# Editing a minibinder against an Ascarididae ANIS5 domain protein

The target, an ANIS5 cation-binding domain-containing protein from Ascarididae: MYAAILLTLVAISFYGIRAEDDEPTTLPPMEPCPKTWQALQPKFLTEVTEEARERFDAIIADKSLSIAESEDKLSKWAAEQGEQIQSQFDDAKKKLQSMFAKEKEAIANSSLSDAAKQAFAKINVIIEDKRQTAEQHAQQIKAFMDSLSEDVRNEMKEFMKSEVGNAIEKIKNELH

The starting binder, 65 residues in three helices: MSDKEFYKELGDFAYAIVKMLLNNDEKLTEEKKEAIKEILEFVDKQKDPKKRFETLGKLLFNILV

Folding the sequences together gives this model.
Amino acid sequence: MYAAILLTLVAISFYGIRAEDDEPTTLPPMEPCPKTWQALQPKFLTEVTEEARERFDAIIADKSLSIAESEDKLSKWAAEQGEQIQSQFDDAKKKLQSMFAKEKEAIANSSLSDAAKQAFAKINVIIEDKRQTAEQHAQQIKAFMDSLSEDVRNEMKEFMKSEVGNAIEKIKNELH
Amino acid sequence: MSDKEFYKELGDFAYAIVKMLLNNDEKLTEEKKEAIKEILEFVDKQKDPKKRFETLGKLLFNILV
Repeated sequence: MYAAILLTLVAISFYGIRAEDDEPTTLPPMEPCPKTWQALQPKFLTEVTEEARERFDAIIADKSLSIAESEDKLSKWAAEQGEQIQSQFDDAKKKLQSMFAKEKEAIANSSLSDAAKQAFAKINVIIEDKRQTAEQHAQQIKAFMDSLSEDVRNEMKEFMKSEVGNAIEKIKNELH
Repeated sequence: MSDKEFYKELGDFAYAIVKMLLNNDEKLTEEKKEAIKEILEFVDKQKDPKKRFETLGKLLFNILV
């Protein structure tokens, strides 16, 4: 169900670490408004002060941090906001961990070849090495995917596509 | 494959998931759906695959978390 979601969650974990703080005014003028992003913001950001929000954003934007350093700084930030915000932040972390665990189970229970299962396991080892920056993770995953045979890469890509389709059906069945 | 191709593939995959959620996740309020559509319009105009992927990754995090 969540193989496709797993790769996207890996990318989400790395997104906020890449700062494009040199965005020139010559770019198209319509970057999405801060209000647009506020409509989507995680629950744990909805009631923090502007100063606390700016500190959160600065941690996310710092490209020099490893995943572990970012997680440590975010956990300390959450603890400073009080028990309710910390609980909401911890719930978000547990949701992401649960999605990752469900992905591992989906791979283990799949009809994927042994080679494809081993390839997904190696990607998980890379993801779980939190002493690296997001850029280092992306480059390691890219290099590893490049090292696989075309048949194994295609098998993995088709599995991820099928898992998106299965997720659609489960969402429809739960939401009626 | 090049870095550009790598990020394009990740972006296309993330885009497909965002569209799936937009069209099928009825827990999304109309305000959230409008915000997602507005961000996707920006994404459709982004020519740098890495920046496009980064925006889509941020969007997915905000939808799923």

The site was broad and mostly helical. The binder's first helix lay along target K142, K157, M160 and V164. Its second and third helices met target T36, W37, L40 and neighboring loops, and its tail reached target K95 and L96.

All structures and binding effects here are model predictions, and experiments might show otherwise. Each step edited the best design so far, called the parent sequence.

## Step 1

The edits were N to K at position 24, which grazed target I168, I171, K172 and L175, and N to I at position 62, which rested on target W37 and L40. Their predicted effect on binding, judged against the parent sequence, was a reduction.

Binder I62 kept the same partners, K24 found no lasting contact, and the binder shifted. Extra hydrophobicity at 62 apparently reached nothing new, though either edit could have been responsible.

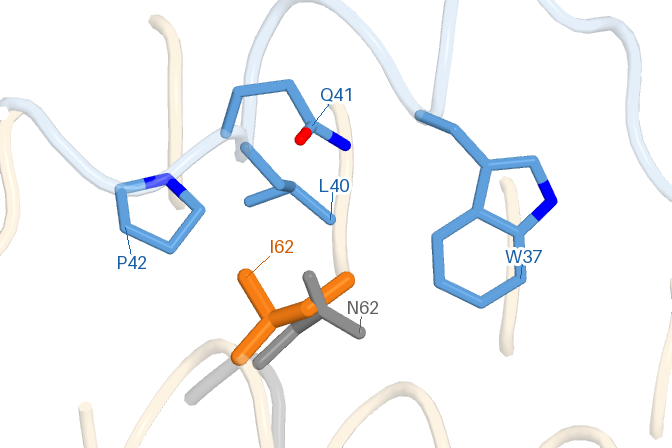
N to I at position 62 near target W37 and L40, with the old side chain gray, the new one orange and target residues blue. These views use one predicted model apiece and draw its polar contacts as dashes; the text goes by what most predictions agree on, which may be fewer bonds.

## Step 2

F to I at position 13, which contacted target A4, M160 and V164, came with K to Q at position 32, beside target L40. The changes did not appreciably alter predicted affinity, and the parent sequence stayed.

Binder I13 only brushed target M160, while Q32 still met L40. New contacts, including binder F6 with target I141, may have offset the missing ring.

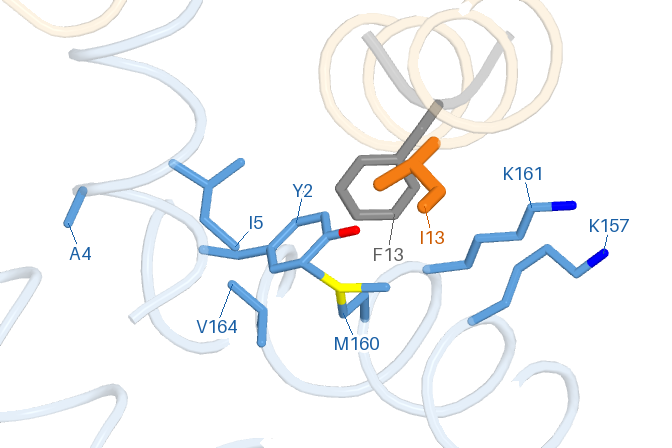
F to I at position 13 near target A4, M160 and V164.

## Step 3

The edits were M to V at position 1, whose backbone hydrogen-bonded to target K142, and I to V at position 39, nestled against target P32, T36 and W37. Owing to the pair, the modelled complex weakened.

Binder V1 added a backbone hydrogen bond to target D146, but V39 lost T36. Valine, one carbon shorter, may have underfilled that spot.

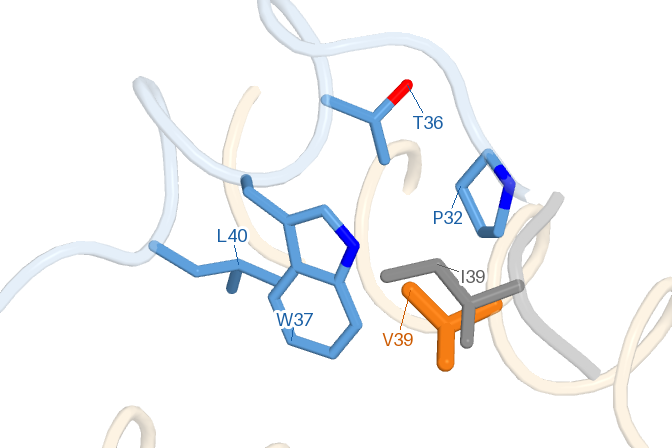
I to V at position 39 near target P32, T36 and W37.

## Step 4

S to Y at position 2, just within reach of target K142, accompanied K to E at position 50, which formed a salt bridge with target E135. Against the target, this form was predicted to perform far worse than the parent sequence.

No reliable binding arrangement emerged. Repulsion between binder E50 and target E135 was plausible, but the bulky tyrosine could not be ruled out.

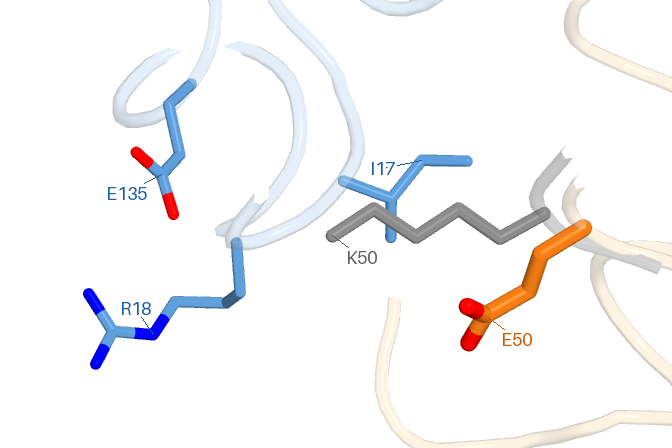
K to E at position 50 near target I17, R18 and E135.

## Step 5

The edits were I to F at position 36, against target L40, and F to R at position 61, against target I12 and P42. This variant was predicted to bind far less favorably than the parent sequence.

Its placement was too uncertain to read contacts from. Arginine may have put a charge among nonpolar groups, or phenylalanine may have crowded target L40.

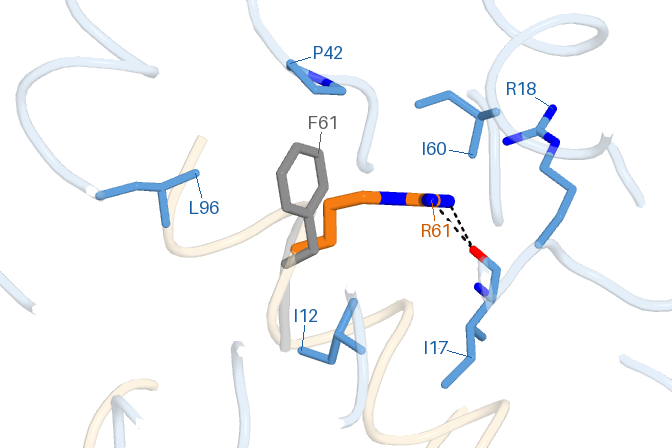
F to R at position 61 near target I12, P42 and L96.

## Step 6

N to I at position 24, loosely near target I168 through L175, came with F to I at position 53, which skimmed target A11. The computed effect on binding was a reduction.

Binder I24 only grazed target I168, I53 only grazed target L9 and I12, and binder M20 lost target V164. Such marginal contacts did not clearly explain the decline.

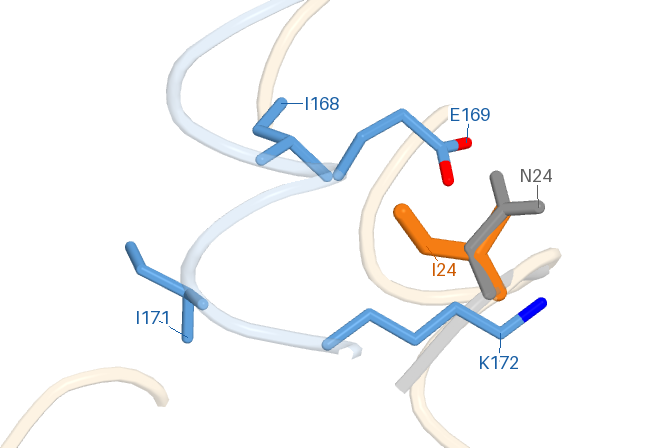
N to I at position 24 near target I168, I171 and K172.

## Step 7

The edits were M to W at position 20, lying on target V164 and I168, and L to V at position 59, lying on target W37. Together they decreased the binder's predicted affinity.

Binder W20 kept target I168 but traded V164 for G165, and V59 still met W37. The rigid ring may have fitted less well than flexible methionine, or the shorter valine may have covered W37 less fully.

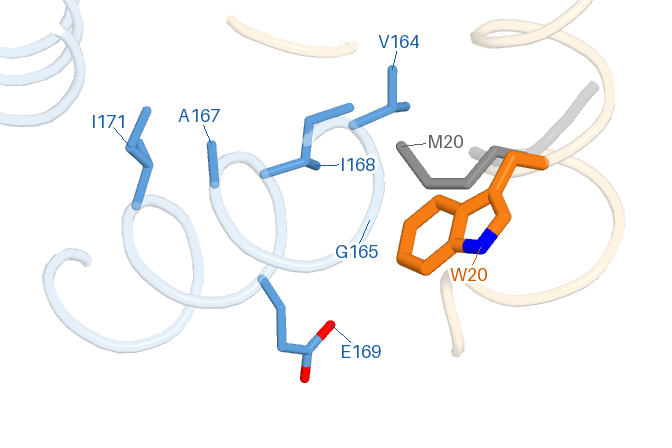
M to W at position 20 near target V164, G165 and I168.

## Step 8

E to P at position 26, in a loop touching target L175, accompanied E to N at position 38, which touched and hydrogen-bonded to target T36. The modelled complex held about as well as before, so the parent sequence remained.

Binder P26 kept target L175, while N38 lost the hydrogen bond and hardly reached T36. That bond seemed dispensable here.

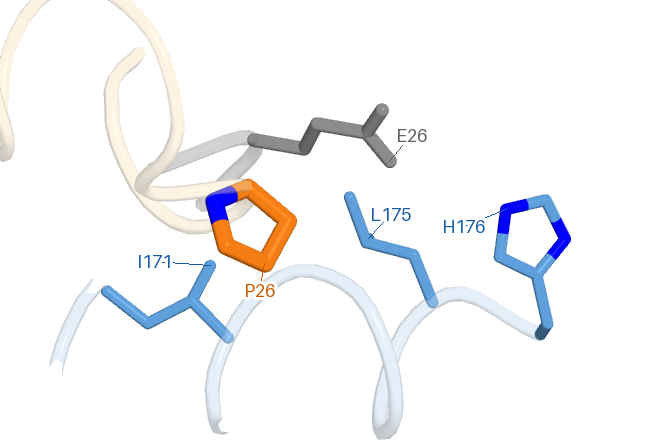
E to P at position 26 near target L175 and H176.

## Step 9

The edits were E to Y at position 9, salt-bridged to target K157, and K to M at position 58, resting on target W37. This form was predicted to perform far worse than the parent sequence.

Binder Y9 touched target K157 without pairing charges, M58 met target I17 and W37, and the binder moved. Added nonpolar contact perhaps failed to repay the lost salt bridge, though neither edit was tested alone.

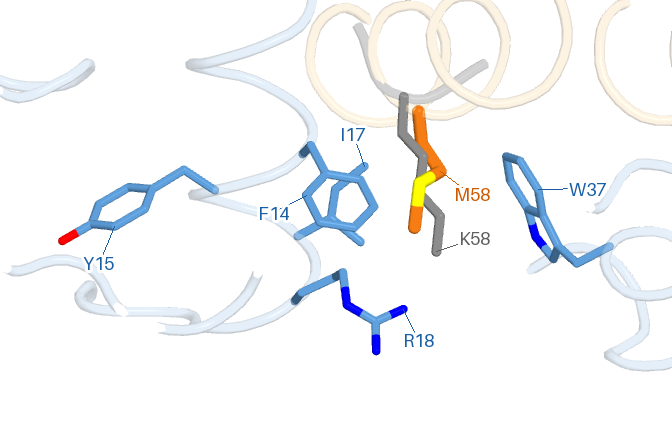
K to M at position 58 near target I17 and W37.

## Step 10

K to Y at position 32, beside target L40, came with F to V at position 53, in slight contact with target A11. The variant was computed to bind less favorably than the parent sequence.

Binder Y32 spread over target A39 and L40, V53 had no stable partner, and the binder repositioned. Both variants that shrank binder F53 were predicted to fare worse, hinting that its ring mattered, perhaps within the binder's own fold.

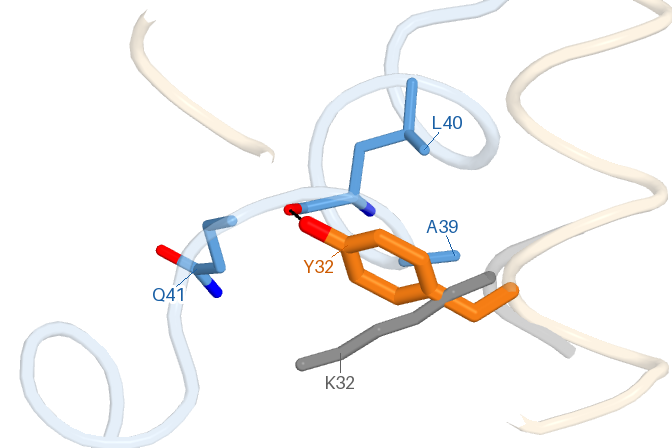
K to Y at position 32 near target A39 and L40, with the old binder superimposed on the new pose.

## Step 11

The edits were E to K at position 38, hydrogen-bonded to target T36, and E to K at position 54, salt-bridged to target R18. The predicted effect on binding was a reduction.

Binder K38 only brushed target P32 and T36, and K54 stayed against R18 without the bridge. Since step 8 tolerated losing the T36 bond, like charges meeting at R18 seemed the likelier cause.

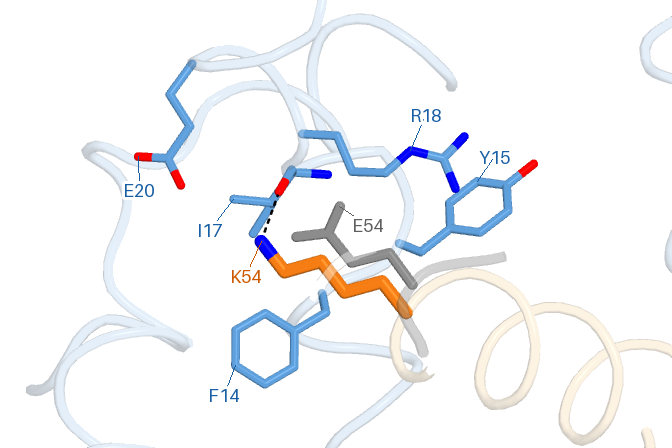
E to K at position 54 near target R18.

## Step 12

D to E at position 12, which had no lasting target contact, accompanied N to Y at position 62, against target W37 and L40. The changes increased predicted affinity, and this became the parent sequence.

Binder E12 still had no partner, whereas Y62 kept target W37 and L40 and extended to Q41 and P42. The ring's reach, which isoleucine lacked in step 1, probably helped, although it was not isolated. Binder K50 lost its salt bridge to target E135, so that bridge appeared nonessential.

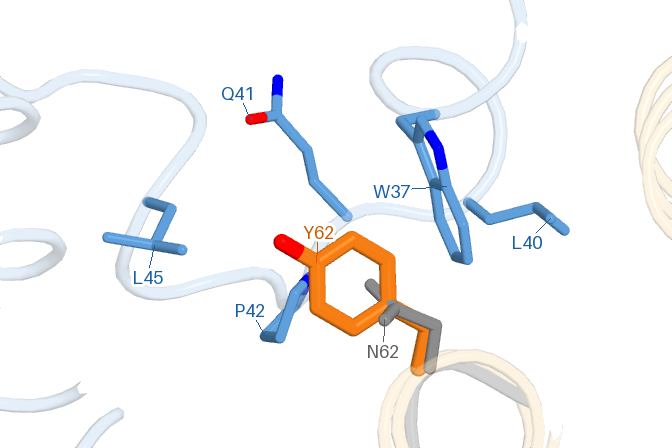
N to Y at position 62 near target W37, L40, Q41 and P42.

## Step 13

The edits were E to D at position 9, paired with target K157, and K to R at position 45, which made no consistent target contact. The modelled complex stayed about as stable, and neither edit was kept.

Binder D9 preserved the salt bridge, and R45 grazed target M30. Alongside step 9, this suggested that charge mattered more than length at position 9.

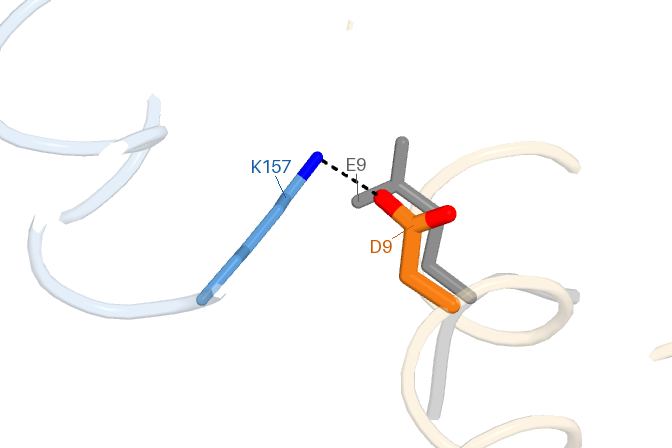
E to D at position 9 near target K157.

## Step 14

F to I at position 13, now touching target I5, L9 and M160, came with K to T at position 27, by then without a regular partner. This form was predicted to perform better than the parent sequence and replaced it.

The binder shifted, with I13 meeting target K157 and M160, and T27 hydrogen-bonding to target K172 and touching H176. Binder E12 gained a salt bridge to target K157. The same edit at 13 was part of a neutral pair in step 2, so the gain may have depended on threonine or the changed background.

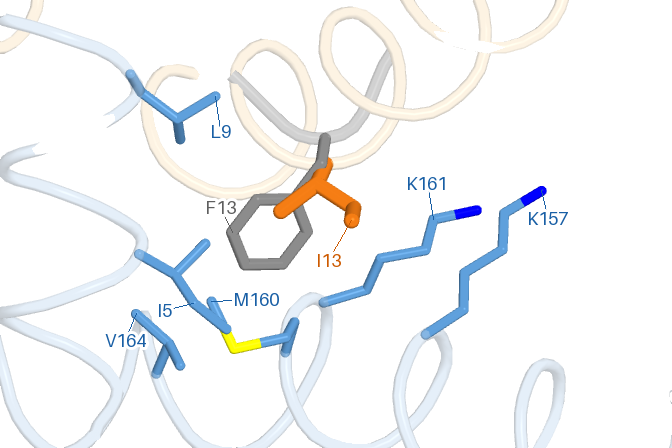
F to I at position 13 near target K157, M160 and K161.

## Step 15

The edits were A to R at position 14 and K to R at position 45, neither of which had held a target contact. The variant was predicted to bind more favorably and became the parent sequence.

Binder R14 only skimmed target L6, but R45 and binder F42 both settled against target P29. Closer contact with that loop may have helped, although R45 brought no evident gain in step 13's different setting.

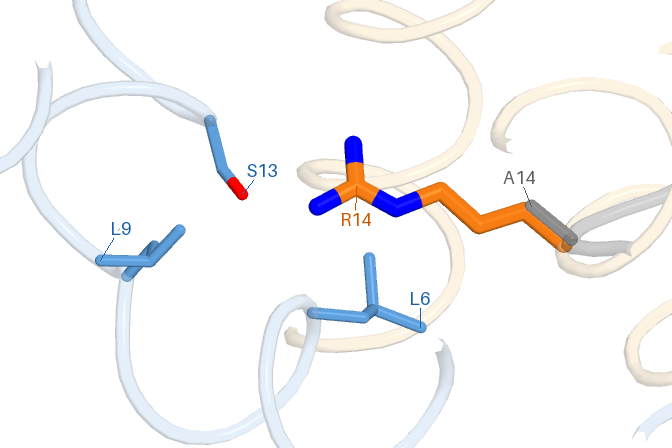
A to R at position 14 near target L6, L9 and S13.

## Step 16

I to Q at position 17, against target G165, accompanied E to K at position 26, lightly touching target N173. The predicted effect on binding was neutral, and the parent sequence stood.

Binder Q17 hydrogen-bonded to the backbone of target M160, and K26 made a backbone hydrogen bond with target N173. These bonds may merely have replaced ones to water.

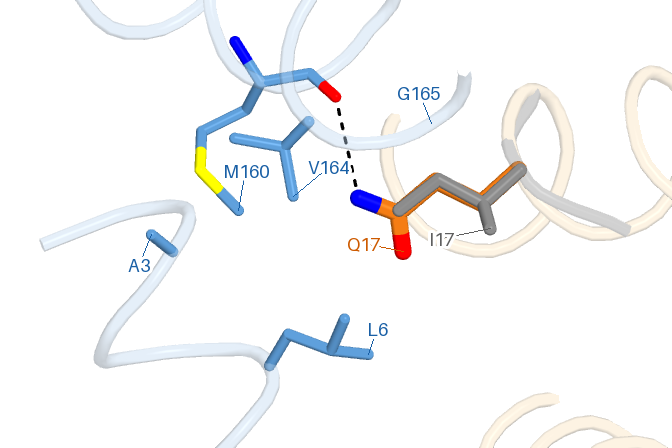
I to Q at position 17 near target M160 and G165.

## The resulting design

The best design came from step 15: MSDKEFYKELGEIRYAIVKMLLNNDETLTEEKKEAIKEILEFVDRQKDPKKRFETLGKLLFYILV

It carried E12, I13, R14, T27, R45 and Y62. It was predicted to bind far better than the start, with a confidently modelled interface.

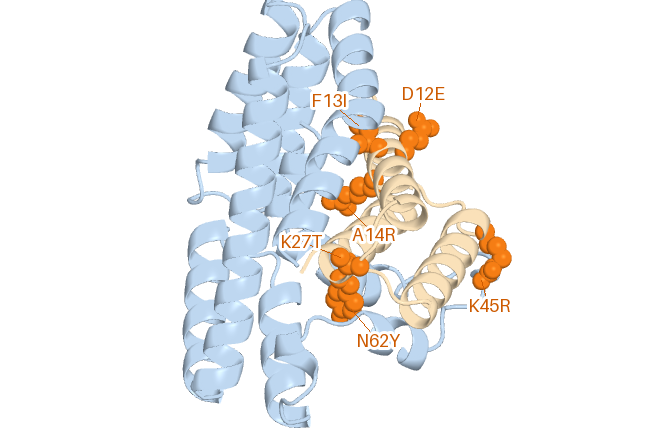
The final complex, with the target pale blue, the binder pale orange and side chains differing from the start as orange spheres.

## What this target wants

Because edits came in pairs, these preferences are inferences. The predictions favored nonpolar coverage of target P32, W37, L40 and P42 by binder I36, I39, F42, L59 and F61. They also favored a long aromatic at 62: the final tyrosine spanned that patch and hydrogen-bonded to target R53.

Along the first helix, the modelled interface favored an acid at 9 or 12 for target K157, a compact hydrophobe at 13 and flexible methionine at 20. Binder T27 supplied a small polar partner for target K172, and R45 reached target P29.

The predictions argued against charge reversals at 50 and 54, arginine at 61, big rings at 9, 20, 32 and 36, and smaller side chains at 39, 53 and 59. Extra contacts alone did not reliably improve predicted binding.